# Substitutions in a nanobody directed at a DUF3024 domain-containing protein

Target, a DUF3024 domain-containing protein from a Gammaproteobacteria bacterium: MSVSLLALQRARKQLDVFCAQRNRPGSELFCRVEDSSLVLQYNGQSLVRLEPDGTQWRIFWRREDRSWAPWPHLPVCDDIQRVIDELEQAPLHVHWSR

Starting nanobody (VHH), numbered sequentially rather than by an antibody scheme: EVQLQASGGGLVQAGGSLRLSCAASGSNLRIIYSAWYRQSPGKERELVAKSNSRSSSYADSVKGRFTISNDAAKNTVDLQMNSLKPEDTAVYYCNAFIFVVTGNTPAFYDVWGQGTQVTVSS

Predicted starting complex, target first:
């Protein structure tokens, strides 16, 4: 009965760990729950959205016009660690000092 | 604005090799995902190779002959093409999913390069 809620809580915990490892003053990453979806934010700006769909996740990125587009080559996955691994390629906190 | 510039095409004899390169312009960027497509006259554009940080995959027609690679230091996506055949003749296009920070604003871009002609003579 609460399988999707448990899956949401587990996925959020994974994202919280990712964010905590990379947070520093002036470069704040947060995972928020919005309408049963997870949204990764940088200094309050939404970048990535994960929507549950059964046992899978639909993965989106934020376009400049603020619409959501499917993540290229990985628009659906069953383990959000795959998205986290790709985000680790994006140096969210290393390149933002400029 | 982030742009991709493709290079390395040309005329080559069957059995030869070419290396295509696609360079992302700009600073404070990282290529997350990359791909090469090709289009022969009268045919639909087809995926040739794609890559992210964990894996690469290839069209069956090029497996074992083509290798996609990224160079994070140069912000380039390369396609090494060996054992070329006349049927590899096409316009090749690069595509990349790129993360950029401009000032304090992060953004993703899904960007395409201009085509580069590869012609393989028998």
């Amino acid at each position: 009965m609460s399988v999707s809620l448990l899956a949401l809580q587990r996925a959020r915990k994974q994202l919280d760990v990712f964010c905590a490892q990379r947070n520093r003053p002036g470069s704040e990453l947060f995972c928020r729950v919005e309408d049963s979806s997870l949204v990764l934010q940088y200094n309050g700006q939404s970048l990535v959205r994960l929507e549950p769909d059964g046992t899978q996740w639909r993965i989106f990125w934020r376009r400049e016009d603020r619409s959501w587009a499917p993540w290229p080559h990985l628009p659906v996955c069953d383990d959000i660690q795959r998205v986290i691994d790709e985000l680790e390629q994006a140096p969210l906190h290393v390149h933002w000092s400029r | 604005e982030v742009q991709l510039q493709a290079s390395g095409g040309g005329l080559v004899q069957a059995g030869g090799s070419l290396r295509l390169s696609c360079a992302a312009s700009g600073s404070n960027l990282r290529i997350i995902y990359s791909a090469w497509y090709r289009q022969s006259p009268g045919k639909e554009r087809e995926l040739v190779a794609k890559s992210n940080s964990r894996s690469s995959s290839y069209a069956d027609s090029v497996k074992g002959r083509f290798t996609i690679s990224n160079d994070a230091a140069k912000n380039t996506v390369d396609l090494q093409m060996n054992s070329l055949k006349p049927e590899d003749t096409a316009v090749y296009y690069c595509n990349a999913f790129i993360f950029v920070v401009t000032g304090n604003t992060p953004a993703f871009y899904d960007v395409w390069g201009q085509g580069t002609q590869v012609t393989v003579s028998s």

All structures and binding changes described here are computational predictions, not measurements.

## 1. P106G

If the binder undergoes P106G, its complex with the target is predicted to form more readily. P106, in CDR3, rests against target strand residues Y42 and L47. Glycine gives up that packing but makes a backbone hydrogen bond to target Q45. Removing the proline ring frees the backbone amide and loosens the loop, which may let it settle against the strand. Elsewhere, binder F99 reaches target L47, while binder Y33 loses target P72. This mutant becomes the working design.

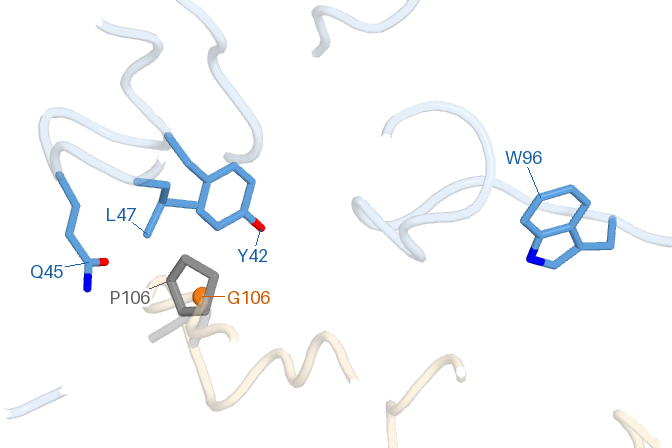
P106G near target Y42, Q45 and L47, with the old side chain in gray, the new one in orange and target residues in blue. Here and below, any dashes link polar atoms that lie close in one sampled model; some don't hold up in repeat predictions, and the text doesn't count them.

## 2. V101I+G106A

With V101I+G106A, the binder appears in the model to bind the target about as tightly as the working design does. In CDR3, V101 only grazes target Y42, P91 and H93, whereas isoleucine lies against Y42 and W96. A106 keeps the backbone bond to target Q45 and adds contact with Y42 and L47. The pose also shifts, and binder F99 loses target L92. Gains and losses may cancel, but the two substitutions cannot be judged separately. Neither is kept.

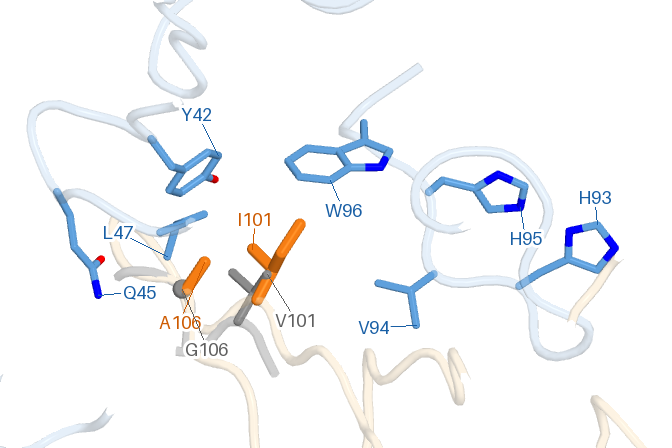
V101I+G106A near target Y42, Q45, L47 and W96.

## 3. F97D

If F97D is made, predicted binding to the target is much poorer. F97, in CDR3, sits against target W61, W71 and P72, a cluster of rings well suited to an aromatic partner. The model cannot place the aspartate mutant reliably, so its contacts are unknown. A short, charged side chain would probably forfeit the ring packing and be costly to bury there. F97 is retained.

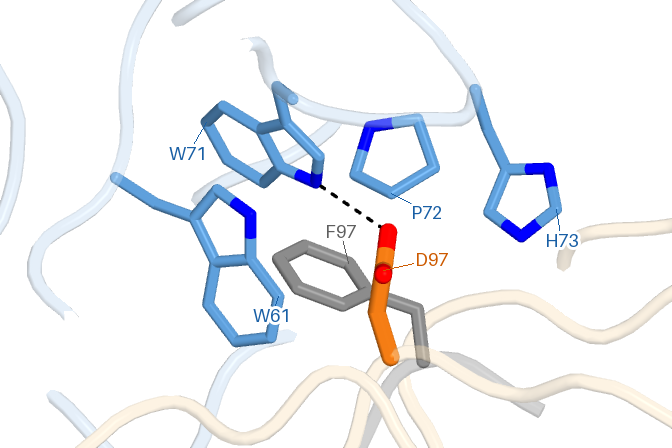
F97D near target W61, W71, P72 and H73.

## 4. R54S

If the binder undergoes R54S, the complex is expected to form about as readily. In the working design, R54 of CDR2 makes a salt bridge with target E88. Serine loses it and merely brushes target Q89, while binder Y33 regains target P72. The salt bridge seems to contribute little on balance, as is common for charge pairs exposed to water. The working design is unchanged.

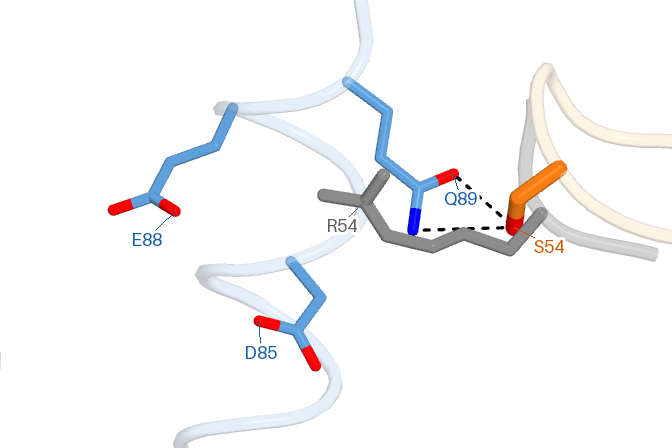
R54S near target D85, E88 and Q89.

## 5. G106S

With G106S, the binder is predicted to bind the target less tightly. Serine preserves the backbone bond to target Q45, adds a further hydrogen bond to that residue and touches target Y42. However, binder N104 loses its backbone bond to target N43. Alanine is tolerated here alongside V101I, so the mere presence of a side chain is an unlikely cause; the hydroxyl may instead draw the loop out of its preferred alignment. G106 stays.

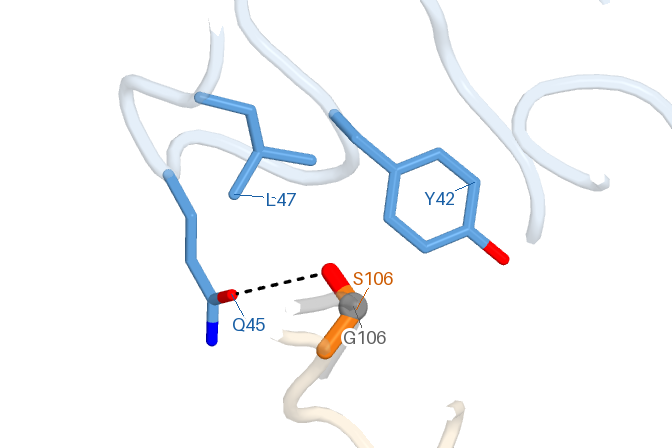
G106S near target Y42, Q45 and L47.

## 6. Y109W

If Y109W is made, modelled binding is comparable. Y109, in CDR3, both lies against target loop residue E64 and hydrogen-bonds to it. Tryptophan keeps the packing without the bond. This suggests that the bond is dispensable as long as a large ring remains next to E64. The substitution is not adopted.

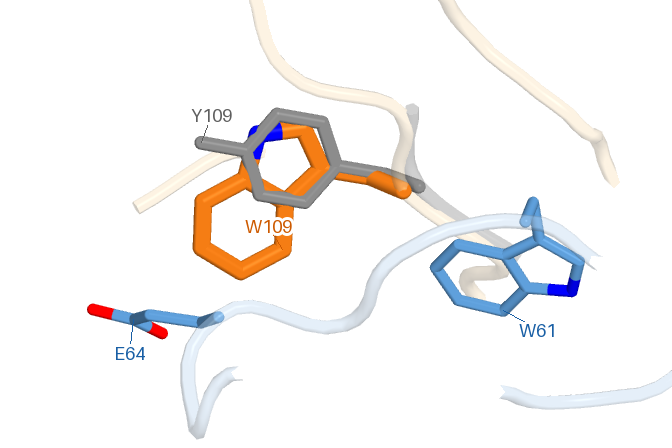
Y109W near target W61 and E64.

## 7. N104T

If the binder undergoes N104T, the complex is predicted to form just as readily. N104, in CDR3, holds target N43 through a backbone hydrogen bond. Threonine maintains this and also bonds to target Q45 through the backbone, with no evident benefit. A main-chain interaction can plausibly survive an exchange between small polar side chains. N104 remains in the working design.

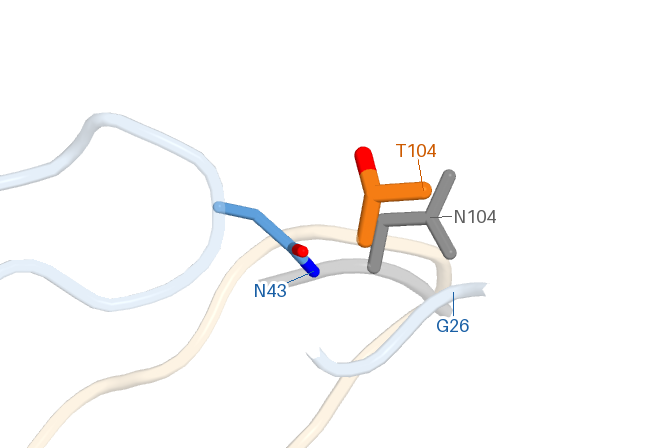
N104T near target G26 and N43.

## 8. V101L

With V101L, the binder appears to bind the target just as tightly in the model. Leucine extends beyond valine's marginal contacts to meet target Y42 and W96, as isoleucine does in mutant 2, and binder S53 gains a backbone bond to target Q89. Although an aliphatic side chain suits these aromatic neighbours, the added contact brings no advantage, and the structure does not show why. V101 is kept.

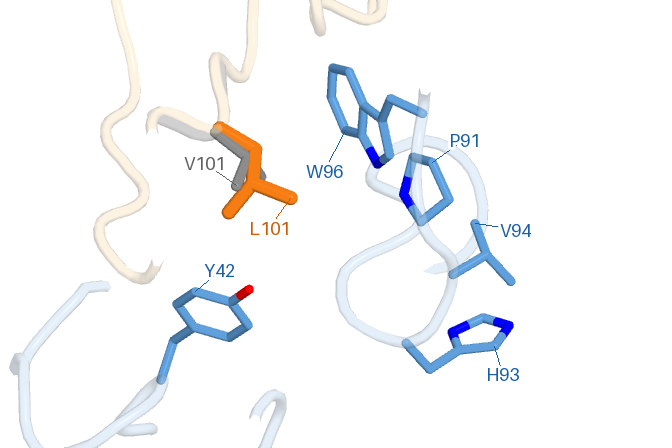
V101L near target Y42, P91, H93 and W96.

## 9. R30E+F108I

If R30E+F108I is made, binding is expected to be far poorer. R30, in CDR1, lies along target P91 and W96, and F108, in CDR3, occupies a hydrophobic patch formed by target L47, V48, W61 and W71. No dependable bound structure emerges for the mutant. Glutamate reverses the charge near a tryptophan ring and isoleucine offers less surface to the patch, so either or both could be responsible. Both are discarded.

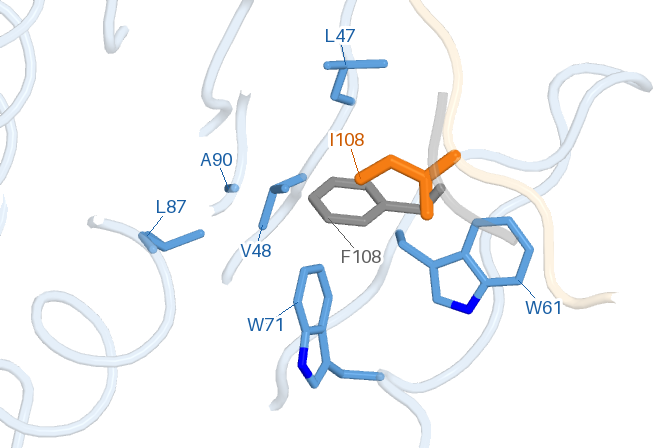
F108I near target L47, V48, W61 and W71.

## 10. N104Y

If the binder undergoes N104Y, the modelled complex forms about as readily. Tyrosine keeps the backbone bond to target N43 and lays its ring against target G26. Asparagine, threonine and tyrosine thus perform alike, which suggests that the main chain matters more than the side chain at this position. The working design stays as it is.

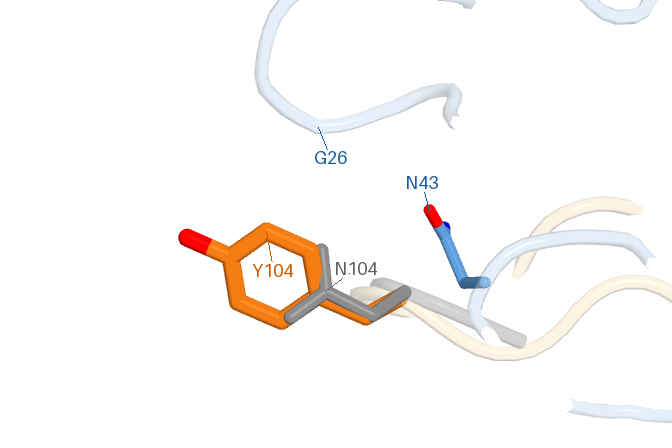
N104Y near target G26 and N43.

## 11. R54K

With R54K, the binder is predicted to bind the target about as tightly. Lysine trades arginine's salt bridge to target E88 for one to helix residue D85, which it also rests against. Binder Y33 picks up target P72, and binder F99 picks up target Y42. A positive charge suits this acidic stretch, but the similar result with serine implies that it is optional. R54 is retained.

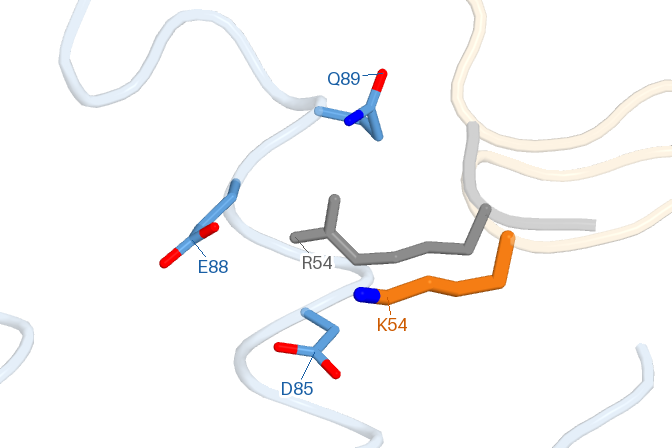
R54K near target D85, E88 and Q89.

## 12. I32A

If I32A is made, computed binding is comparable. I32, in CDR1, touches target A90, and alanine still does so. Binder N52 and S53 gain contact with target Q89, and binder F99 with target Y42. The extra bulk of isoleucine apparently adds little, or the neighbouring adjustments make up for its removal. The substitution is not carried forward.

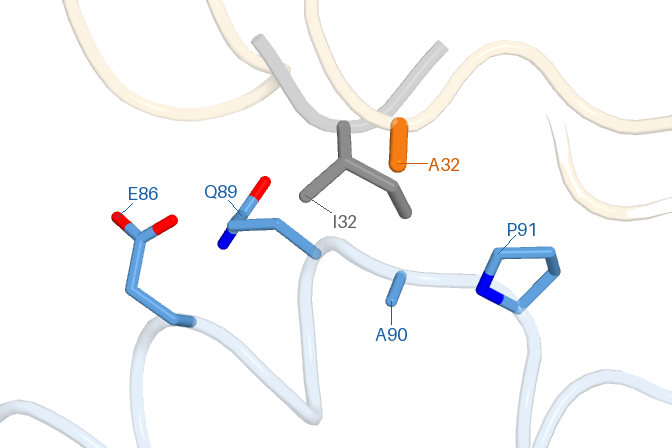
I32A near target E86, Q89, A90 and P91.

## 13. Y33F+F97Y

If the binder undergoes Y33F+F97Y, the complex is predicted to form much less readily. The pair removes a hydroxyl from CDR1 residue Y33, which lies against target H73, and adds one to F97 among target W61, W71 and P72. The mutant's binding geometry is too uncertain to interpret. A hydroxyl may be hard to accommodate in that ring cluster, but a cost from Y33F cannot be excluded. Neither substitution is kept.

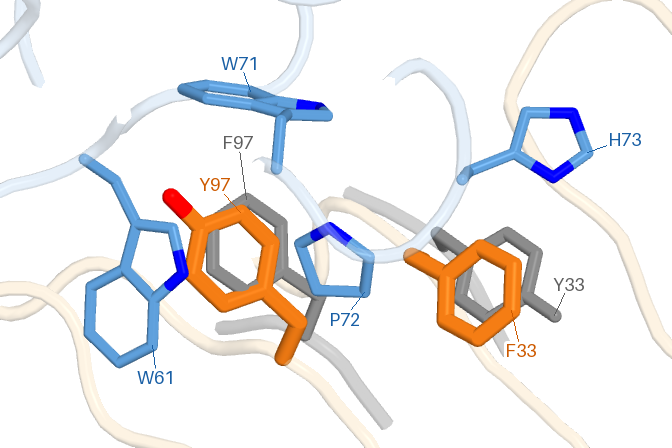
Y33F+F97Y near target W61, W71, P72 and H73.

## 14. Y33R

With Y33R, the binder appears in the model to bind the target more tightly. Tyrosine contacts only target H73. Arginine keeps that contact, hydrogen-bonds to the backbone of target P72 and reaches helix residue E86, packing against it and forming a salt bridge. A long hydrogen-bond donor that links the loop to the acidic helix is a plausible source of the gain, which comes even though binder R30 loses target P91 and binder F99 loses target L92. The working design now carries Y33R and P106G.

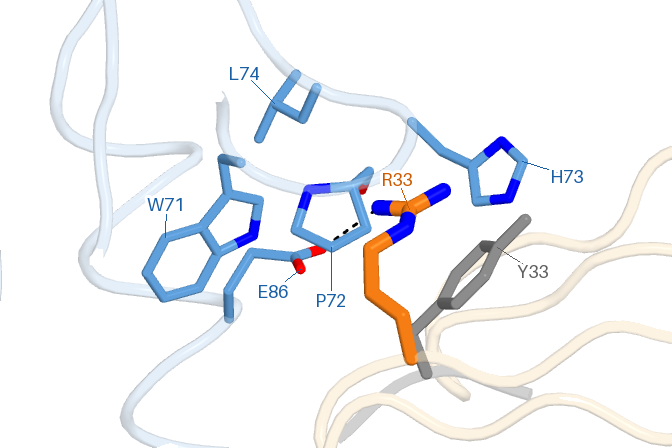
Y33R near target P72, H73 and E86.

## 15. I32L+R33W

If I32L+R33W is made, predicted binding is better. Position 32 moves from target E86 to the more hydrophobic W71 and A90, a natural setting for leucine. W33 gives up the salt bridge and the bond to P72, but still spans target H73 and E86 and hydrogen-bonds to E86. Binder F99 recovers target L92, while binder N52 loses E86 and binder V101 loses target Y42.

A positive charge at position 33 therefore seems unnecessary; what arginine and tryptophan share is the ability to cover H73 while donating a hydrogen bond to E86. The gain cannot be assigned to either substitution alone, and both enter the working design.

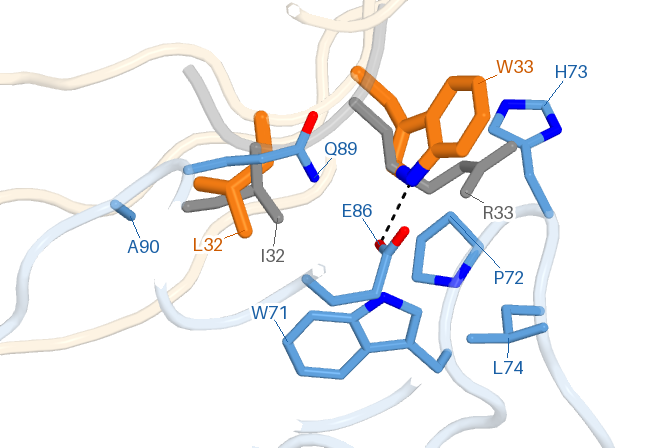
I32L+R33W near target W71, H73, E86 and A90.

## 16. F108G

If the binder undergoes F108G, the complex is expected to form far less readily. Glycine removes the ring that rests on target L47, V48, W61 and W71, and the model finds no convincing way to dock the mutant. The result points to F108 as an anchor, probably because it covers this hydrophobic patch. It is also consistent with mutant 9, although it does not establish what F108I or R30E does alone. F108 stays.

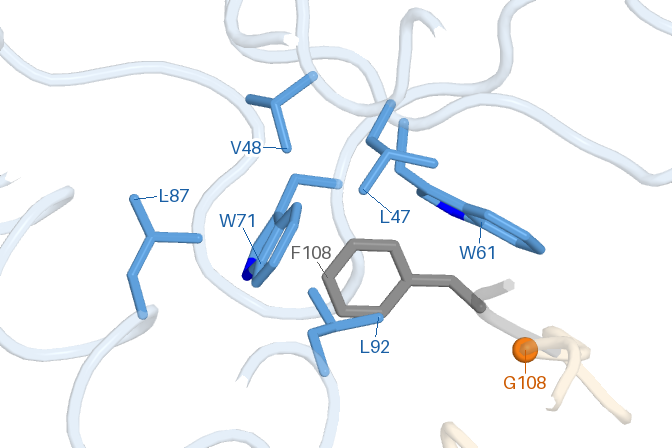
F108G near target L47, V48, W61 and W71.

## 17. F97L

With F97L, the binder is predicted to bind the target much less tightly. Leucine still meets target W61 and P72 but no longer reaches W71, and a regained hydrogen bond from binder N52 to target E86 does not compensate. Hydrophobicity alone thus seems insufficient. Taken with the aspartate mutant and, less directly, the tyrosine mutant, this suggests a site matched to a flat, wholly nonpolar ring. F97 is retained.

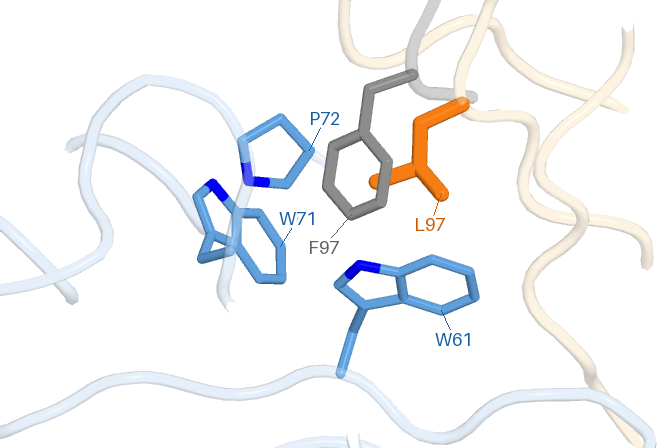
F97L near target W61, W71 and P72.

## Final design and the target's preferences

The best design is mutant 15, which differs from the starting nanobody by I32L+Y33W+P106G. Its predicted binding is far better than that of the start, and its interface is modelled with confidence.

Final sequence: EVQLQASGGGLVQAGGSLRLSCAASGSNLRILWSAWYRQSPGKERELVAKSNSRSSSYADSVKGRFTISNDAAKNTVDLQMNSLKPEDTAVYYCNAFIFVVTGNTGAFYDVWGQGTQVTVSS

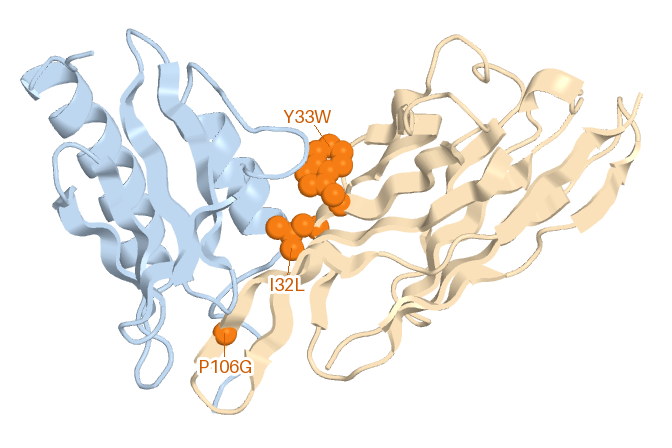
The whole final complex, with the target in pale blue, the binder in pale orange and the side chains that differ from the start as orange spheres.

The predictions favor an interface built on binder F97 and F108, which engage the hydrophobic surface around target W61 and W71. Phenylalanine is the best residue tested at both positions. Binder F99 extends this packing to target L47, L92 and W96, although it is never varied. In CDR1, the model prefers a large side chain at position 33 that covers target H73 and donates a hydrogen bond to E86, with the W33 and L32 pair performing best. In CDR3, it favors glycine at position 106 and backbone bonds to target N43 and Q45. Binder positions 54, 101, 104 and 109 accept the alternatives tested without a clear predicted gain.

The predictions argue against shrinking F97 or F108, placing a charge at position 97, and using proline or serine at position 106. The pairs R30E+F108I and Y33F+F97Y are also strongly disfavored, with the share of each substitution unresolved. Extra peripheral contacts count for little in these models compared with preserving the aromatic core and engaging target H73 and E86 together.